Mutating a nanobody against an E. coli DUF1870 protein

The target is a DUF1870 family protein from Escherichia coli, and the sequence used here may be just one domain of it. The site of interest is mostly helical, with some loop residues, and mixes hydrophobic side chains with polar and charged ones.

Target sequence: MNAYELQALRHIFAMTIDECATWIAQTGDSESWRQWENGKCAIPDRVVEQLLAMRQQRKKHLHAIIEKVMTPTY

The binder is a 122-residue nanobody (VHH), whose three variable loops are CDR1, CDR2 and CDR3.

Starting design: QVQLQESGGGSVQAGGSLKLSCAASGRTSSDYPMGWFRQAPGQDREFVATIAWNGGTHYADSVKGRFTISRDNAKNTGYLQMNSLKPEDTAVYYCAALLPFGGGGRFMPAYWGQGTQVTVSS

Folding the sequences together gives this model.
């Protein structure tokens, strides 16, 4: 996954950099996320794995809103 | 990739208690919020409870005060303590690992266990 793909996925997921740093990277470090999107630092493998899993699950659920399985907001 | 295995289901009389377990395995299993869902015959799977990696919990209104979700990160295991069980709680209970679904702190199930049957008799 390169910087362009990372930024594109974030926009597809409709997430801010701060939200990604909090809920995907789980660090709250938005500056590291910006550096990944700018190509200045390598994206951690754990983050790539989670983003790929999110993309796959979004693809499965694009045609059905499963309201009873959606969680409350954290 | 996360793999989940539920256990602890069974039959009890109304007013009884059960404790469900969900053993998680996989490289990053402790990084995912965990949830319990249930499905009665002929109905859609519905939310029961969640616990985040930071310990935050949420419950469906129908189980609030009766069910308690917990997790032991050292064992990679989640638990659902179910007290004051009612016949309406009869369902297959599923453990799930959750992933973010868009912004606003919303999550969705990404990995499911096989389910465990809970039957509550009158």
């Amino acid at each position: 996954m390169n910087a362009y793909e990372l930024q594109a996925l974030r926009h597809i997921f409709a997430m801010t950099i701060d939200e990604c740093a909090t809920w995907i990277a789980q660090t709250g470090d938005s500056e590291s996320w910006r550096q990944w999107e700018n190509g200045k630092c390598a994206i951690p493998d754990r983050v790539v794995e989670q983003l790929l899993a999110m993309r796959q699950q979004r693809k499965k659920h694009l045609h059905a809103i499963i309201e009873k399985v959606m969680t409350p907001t954290y | 990739q996360v793999q989940l295995q539920e256990s602890g289901g069974g039959s009890v009389q109304a007013g009884g208690s059960l404790k469900l377990s969900c053993a998680a395995s996989g490289r990053t299993s402790s990084d995912y919020p965990m949830g319990w869902f249930r499905q009665a015959p002929g109905q859609d799977r519905e939310f029961v409870a969640t616990i985040a990696w930071n310990g935050g919990t949420h419950y469906a209104d129908s189980v609030k005060g009766r069910f308690t979700i917990s997790r032991d990160n050292a064992k990679n295991t989640g638990y659902l303590q179910m007290n004051s069980l009612k016949p309406e709680d009869t369902a297959v209970y599923y453990c799930a690992a959750l992933l973010p679904f868009g912004g606003g702190g919303r999550f969705m199930p990404a990995y499911w266990g096989q389910g465990t049957q809970v039957t509550v008799s009158s």

Residues are numbered sequentially along each chain, not by an antibody scheme. Every structure and outcome here is a computer prediction, with nothing measured in the lab. Each round mutates the running best and is compared with it. At first that is the starting design, which the model cannot place on the target with confidence.

Q: What happens with L99S, which trades a hydrophobic leucine in CDR3 for a small polar serine?

A: Leu99 has no dependable contacts to go by. The variant ranks lower and is dropped. Its position on the target is also uncertain, so the loss of hydrophobic surface is only a possible explanation.

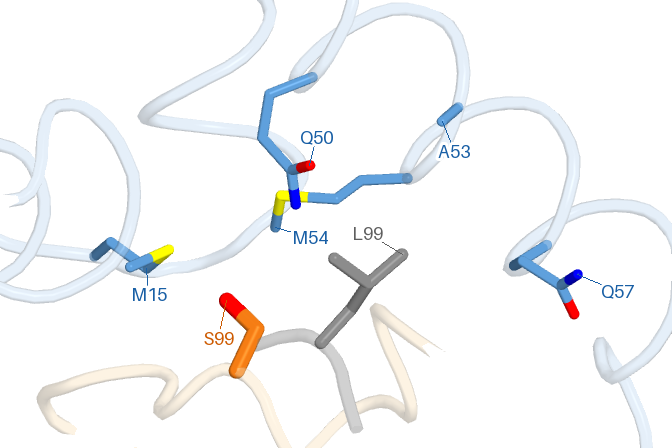
L99S near target Met15, Gln50, Ala53, Met54 and Gln57, with the old side chain gray, the new one orange and target residues blue. Throughout, dashed lines are the polar contacts of just the one model drawn; the text goes by what most predictions agree on, which may be fewer bonds.

Q: How does A52S fare, adding a hydroxyl to a small CDR2 side chain?

A: What Ala52 touches is unclear. The prediction hardly moves, and the binder remains unplaced, so alanine stays.

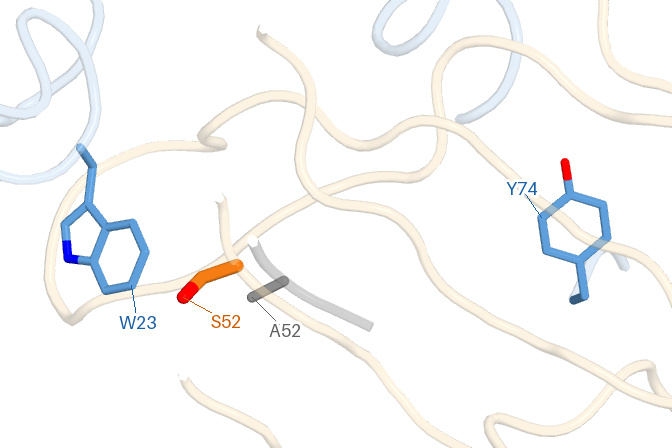
A52S with target Trp23 and Tyr74.

Q: What about M108I, which replaces a flexible CDR3 methionine with branched isoleucine?

A: Met108 has no established partner. The two designs rank about level, with no trustworthy contacts for Ile108 either. Both residues are hydrophobic, which may be why little changes. The running best stands.

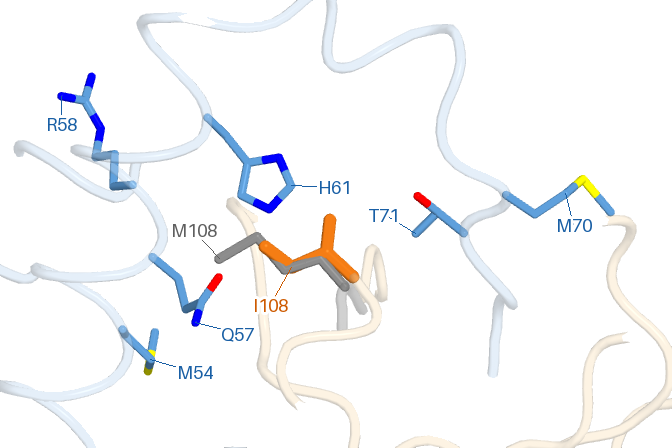
M108I with target Met54, Gln57, Arg58, His61, Met70 and Thr71.

Q: What does P100Q do, putting glutamine in place of a CDR3 proline?

A: The contacts of Pro100 are unknown at this stage. The variant comes out behind in the prediction and still has no settled position. Proline restricts the backbone, so removing it may loosen the loop.

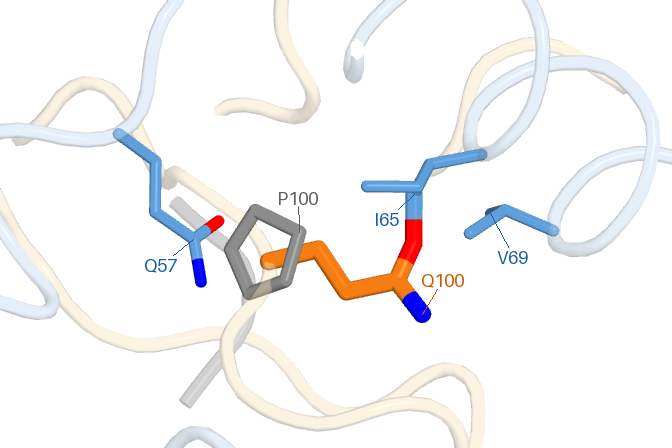
P100Q with target Gln57, Ile65 and Val69, the old binder overlaid on the new pose.

Q: How does W53Q compare, swapping a large CDR2 aromatic for a polar amide?

A: Trp53 cannot yet be assigned a partner. By the model, the variant is about as likely to bind as the running best, and it is not kept. With neither design reliably docked, this says little about what the position needs.

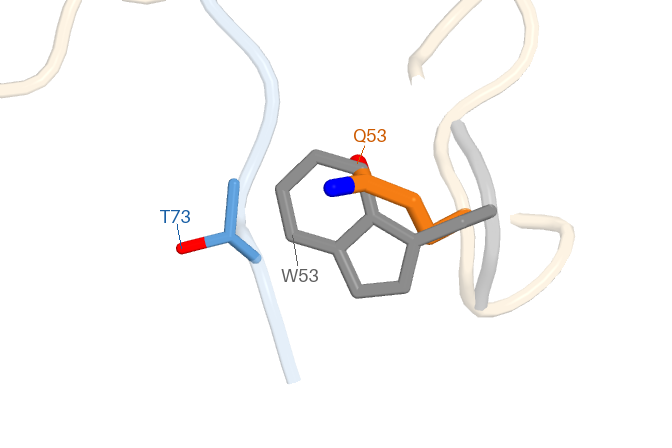
W53Q with target Thr73, the old binder overlaid on the new pose.

Q: What comes of pairing R27N in CDR1 with P100D in CDR3?

A: Neither Arg27 nor Pro100 has contacts that can be trusted. The pair ranks lower, again without a credible complex. It makes the binder more negative and, like P100Q, removes the proline, but either mutation could be responsible.

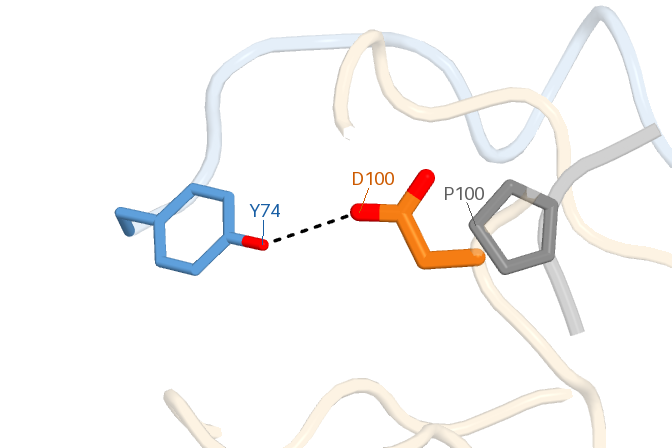
P100D with target Tyr74, the old binder overlaid on the new pose.

Q: What happens with H58N, an exchange of polar side chains in CDR2?

A: Where His58 meets the target, if at all, is uncertain. The result is roughly a tie. Asparagine brings no clearer placement, and histidine stays.

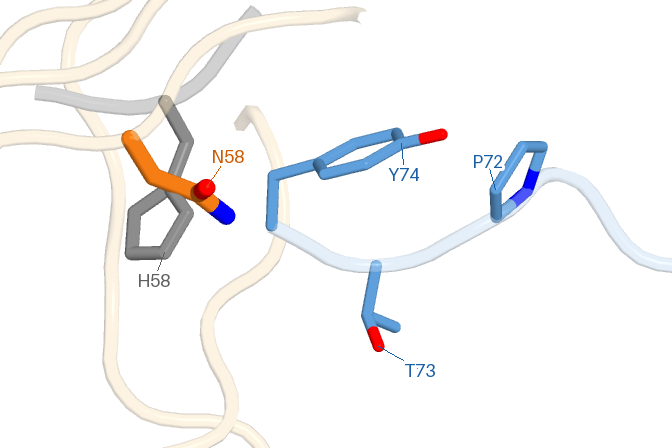
H58N with target Pro72, Thr73 and Tyr74.

Q: How does P33G fare, turning a rigid CDR1 proline into flexible glycine?

A: Pro33 has no known partner so far. By the model, the variant is less likely to bind. Its docking is too doubtful to show why, though the proline may help shape the loop.

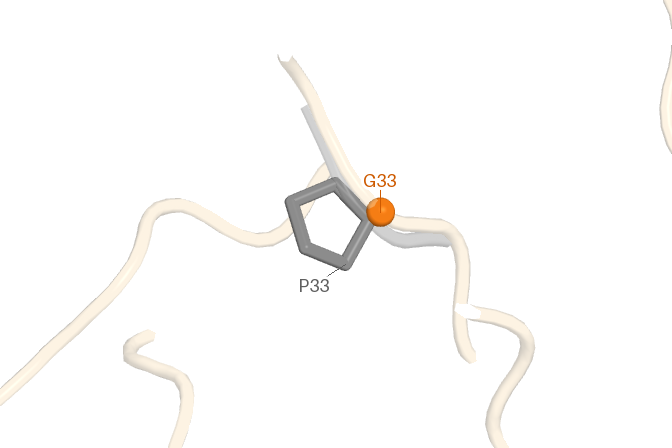
P33G, the old binder overlaid on the new pose, with no target residue close enough to draw.

Q: What about I51R in CDR2 together with Y111M in CDR3?

A: Contacts for Ile51 and Tyr111 are unresolved. This design falls behind in the prediction and offers no reliable interface. The isoleucine at the start of CDR2 usually points into a nanobody's core, where a charge would fit poorly, but the two effects cannot be separated.

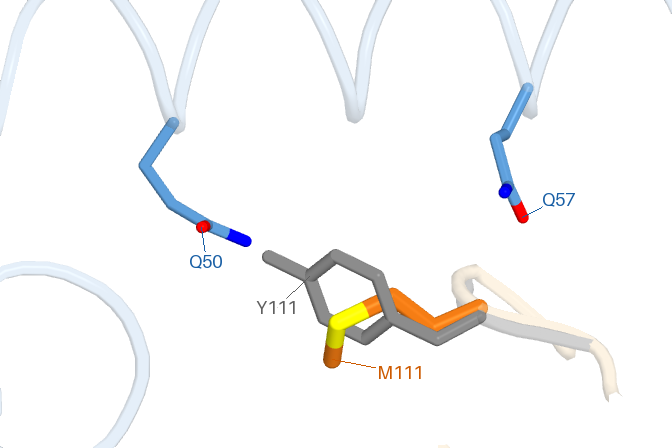
Y111M with target Gln50 and Gln57, the old binder overlaid on the new pose.

Q: What do P33E and Y111R do, bringing charges into CDR1 and CDR3?

A: Neither Pro33 nor Tyr111 can be tied to a target residue. The variant ranks below the running best, and no dependable contacts explain it. Both positions have now been changed in other lower-ranked designs, so either could contribute.

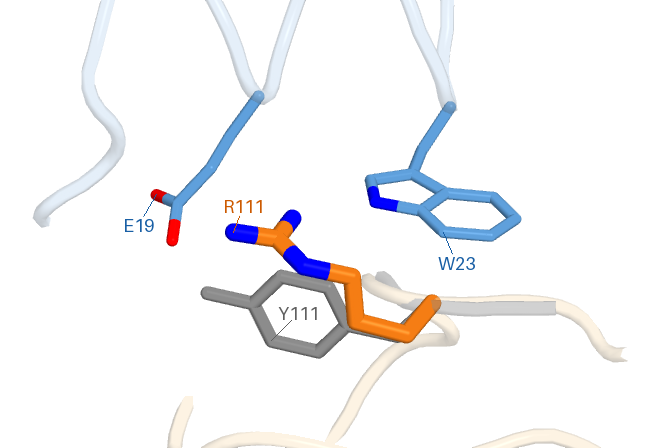
Y111R with target Glu19 and Trp23, the old binder overlaid on the new pose.

Q: How does P33Y in CDR1 combine with W53H in CDR2?

A: The partners of Pro33 and Trp53 remain undefined. The combination is less likely to bind, by the model, and stays unplaced. Glycine, glutamate and tyrosine at position 33 have all appeared in lower-ranked designs, suggesting that the proline matters, although only P33G tests it alone.

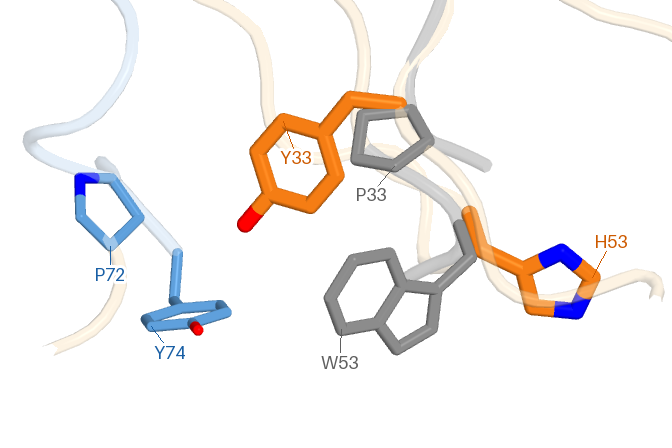
W53H and P33Y with target Pro72 and Tyr74, the old binder overlaid on the new pose.

Q: What comes of D31N in CDR1 with G104R in CDR3, removing a negative charge and adding a positive one?

A: Asp31 and Gly104 have no dependable contacts. The pair ranks far higher and becomes the running best, and the model now places the binder with confidence. Asn31 hydrogen-bonds to target Glu49 and lies against target Gln50, while its backbone bonds to target Gln26 and Gln50. The backbone of Arg104 hydrogen-bonds to target Glu19.

Both mutations thus sit beside glutamates. Aspartate would probably be repelled by Glu49, whereas asparagine has nearly the same shape and can donate a hydrogen bond. Arginine's charge may suit the surroundings of Glu19, though no salt bridge is seen. Neither mutation is tested alone, so the credit belongs to the pair.

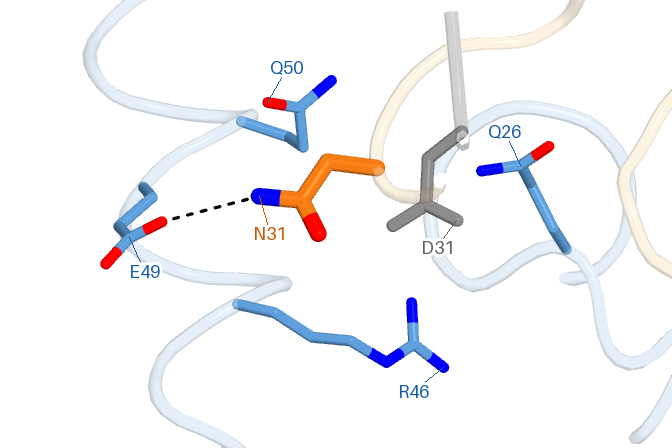
D31N with target Gln26, Arg46, Glu49 and Gln50.

Q: What does G56L do, adding a hydrophobic side chain to CDR2?

A: Gly56 only grazes target Trp23. The variant comes out far behind in the prediction and is discarded. Leu56 makes no more of Trp23 than glycine does, and the binder shifts. Its framework residue Phe37 now meets target Val69, and its Phe47 meets target Thr71 and Pro72. Meanwhile, binder Ser30 and Asn31 lose their hydrogen bonds to target Gln26 and Glu49 respectively, and binder Pro33 leaves Trp23. The loop may need a backbone shape that glycine adopts easily, or may lack room for leucine.

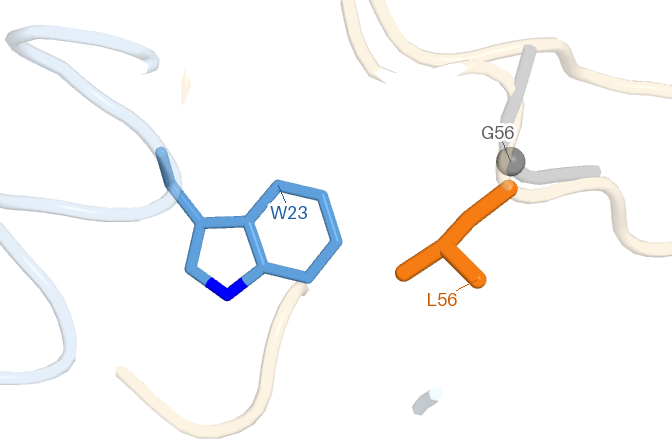
G56L with target Trp23, the old binder overlaid on the new pose.

Q: How do F101A and P109K fare together in CDR3?

A: Phe101 rests against target His61, and Pro109 brushes target Gln57. By the model, this variant is far less likely to bind, and it can no longer be placed reliably, so it is dropped. Losing the aromatic ring is a plausible cause, but replacing proline with lysine could also disturb the loop.

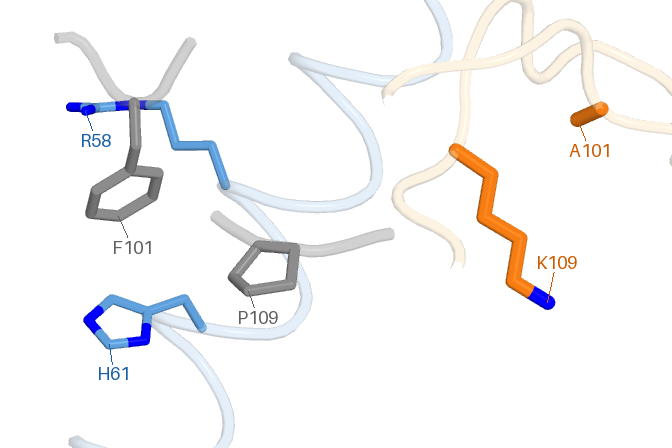
F101A and P109K with target Arg58 and His61, the variant overlaid on the earlier design's pose.

Q: What happens with W53Y and H58L, both in CDR2?

A: Trp53 lies against target Gln26 and hydrogen-bonds to it through its own backbone, while His58 touches target Trp23. The pair comes out ahead in the prediction and is the new running best. Tyr53 and Leu58 keep those same interactions, so the contacts alone do not explain the gain. Leucine may be a better hydrophobic partner for the tryptophan ring, with tyrosine supplying enough aromatic surface for Gln26. The earlier mutations at these positions lack reliable structures and cannot settle which matters more.

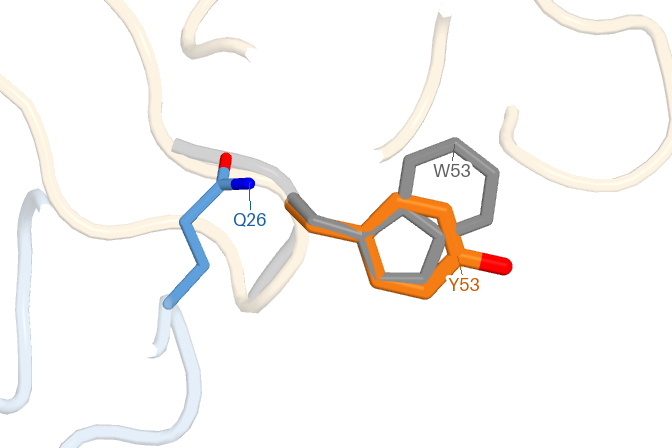
W53Y with target Gln26.

Q: What about G102D and G103S, which give side chains to neighboring CDR3 glycines?

A: Gly102 lightly touches target Phe13 and Met15, and Gly103 forms backbone-to-backbone hydrogen bonds with target Phe13 and Ala14. The variant ranks lower and is not carried forward. Asp102 adds only a glancing contact with target Arg58. Ser103 hydrogen-bonds to the backbone of Ala14, but the pairing of the two backbones is gone. So are the salt bridge from binder Arg27 to target Glu49 and the bond from binder Arg104 to target Glu19. One or both glycines probably let the loop lie close to the target's main chain.

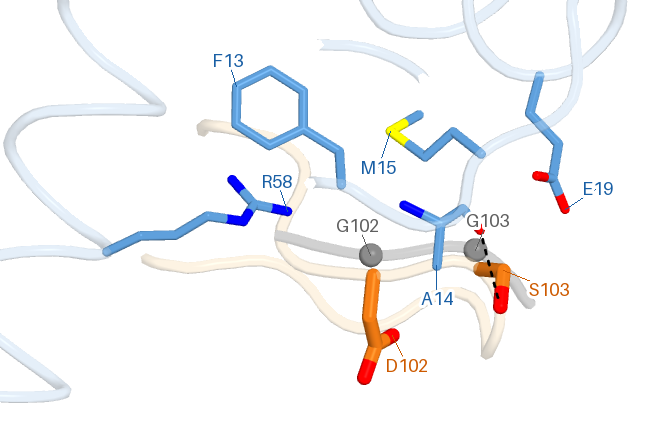
G102D and G103S with target Phe13, Ala14, Met15, Glu19 and Arg58.

Q: How does N54H compare, replacing a CDR2 amide with an imidazole ring?

A: Asn54 touches target Gln26 and Thr27, pairs its backbone with that of Gln26, and hydrogen-bonds to the backbone of Thr27. Histidine ranks higher and is kept. His54 preserves the backbone pairing, moves its other hydrogen bond to the backbone of Gln26, and extends its contact to target Thr22 and Gly28. The ring probably helps by covering more of this loop while still bonding to it.

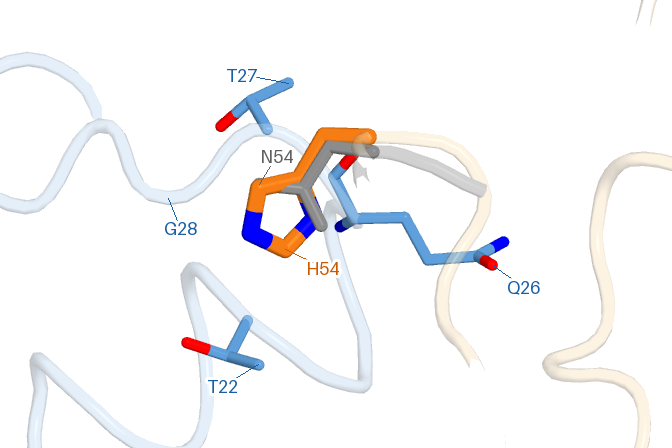
N54H with target Thr22, Gln26, Thr27 and Gly28.

The best design overall carries D31N, W53Y, N54H, H58L and G104R. It ranks far higher than the start, and its predicted interface is confident.

Final design: QVQLQESGGGSVQAGGSLKLSCAASGRTSSNYPMGWFRQAPGQDREFVATIAYHGGTLYADSVKGRFTISRDNAKNTGYLQMNSLKPEDTAVYYCAALLPFGGRGRFMPAYWGQGTQVTVSS

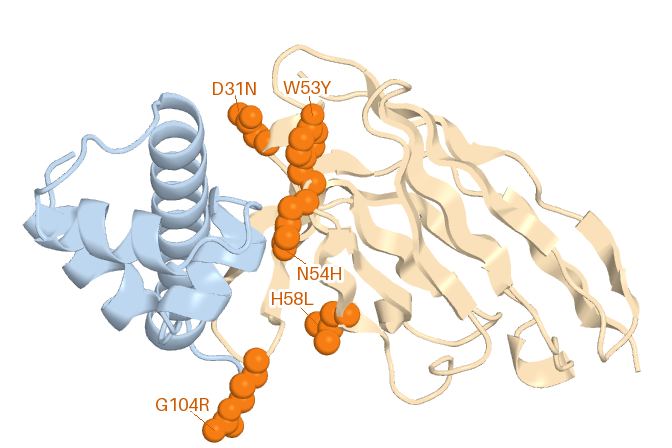
The whole final complex, with the target pale blue, the binder pale orange and side chains that differ from the start as orange spheres.

So what does this target want? The predictions favor a largely hydrophobic surface around its Trp23, supplied by binder Pro33, Thr50, Ala52, Leu58, Pro100 and Phe107. In CDR3, Leu99 covers target Ala53, Met54 and Gln57, Pro100 also reaches target Met15, Ile24 and Met54, and aromatic Phe101 lies against target Phe13, Gln57, Arg58 and His61. These contacts may explain why earlier changes at binder positions 33, 99 and 100 rank lower.

On the polar side, the predictions favor hydrogen-bond donors and positive charge near the target's glutamates: binder Asn31 and Arg27 at Glu49, and binder Arg104 beside Glu19, bonding through its backbone. Target Gln26 draws backbone hydrogen bonds from binder Ser30, Asn31, Tyr53 and His54, with the rings of the last two suiting that loop.

The predictions argue against replacing binder Pro33 or Pro100, making position 99 small and polar, or putting bulk on Gly56. With less certainty, because the evidence comes from paired mutations, they also favor keeping an acid out of position 31 and leaving Phe101, Pro109, Gly102 and Gly103 as they are.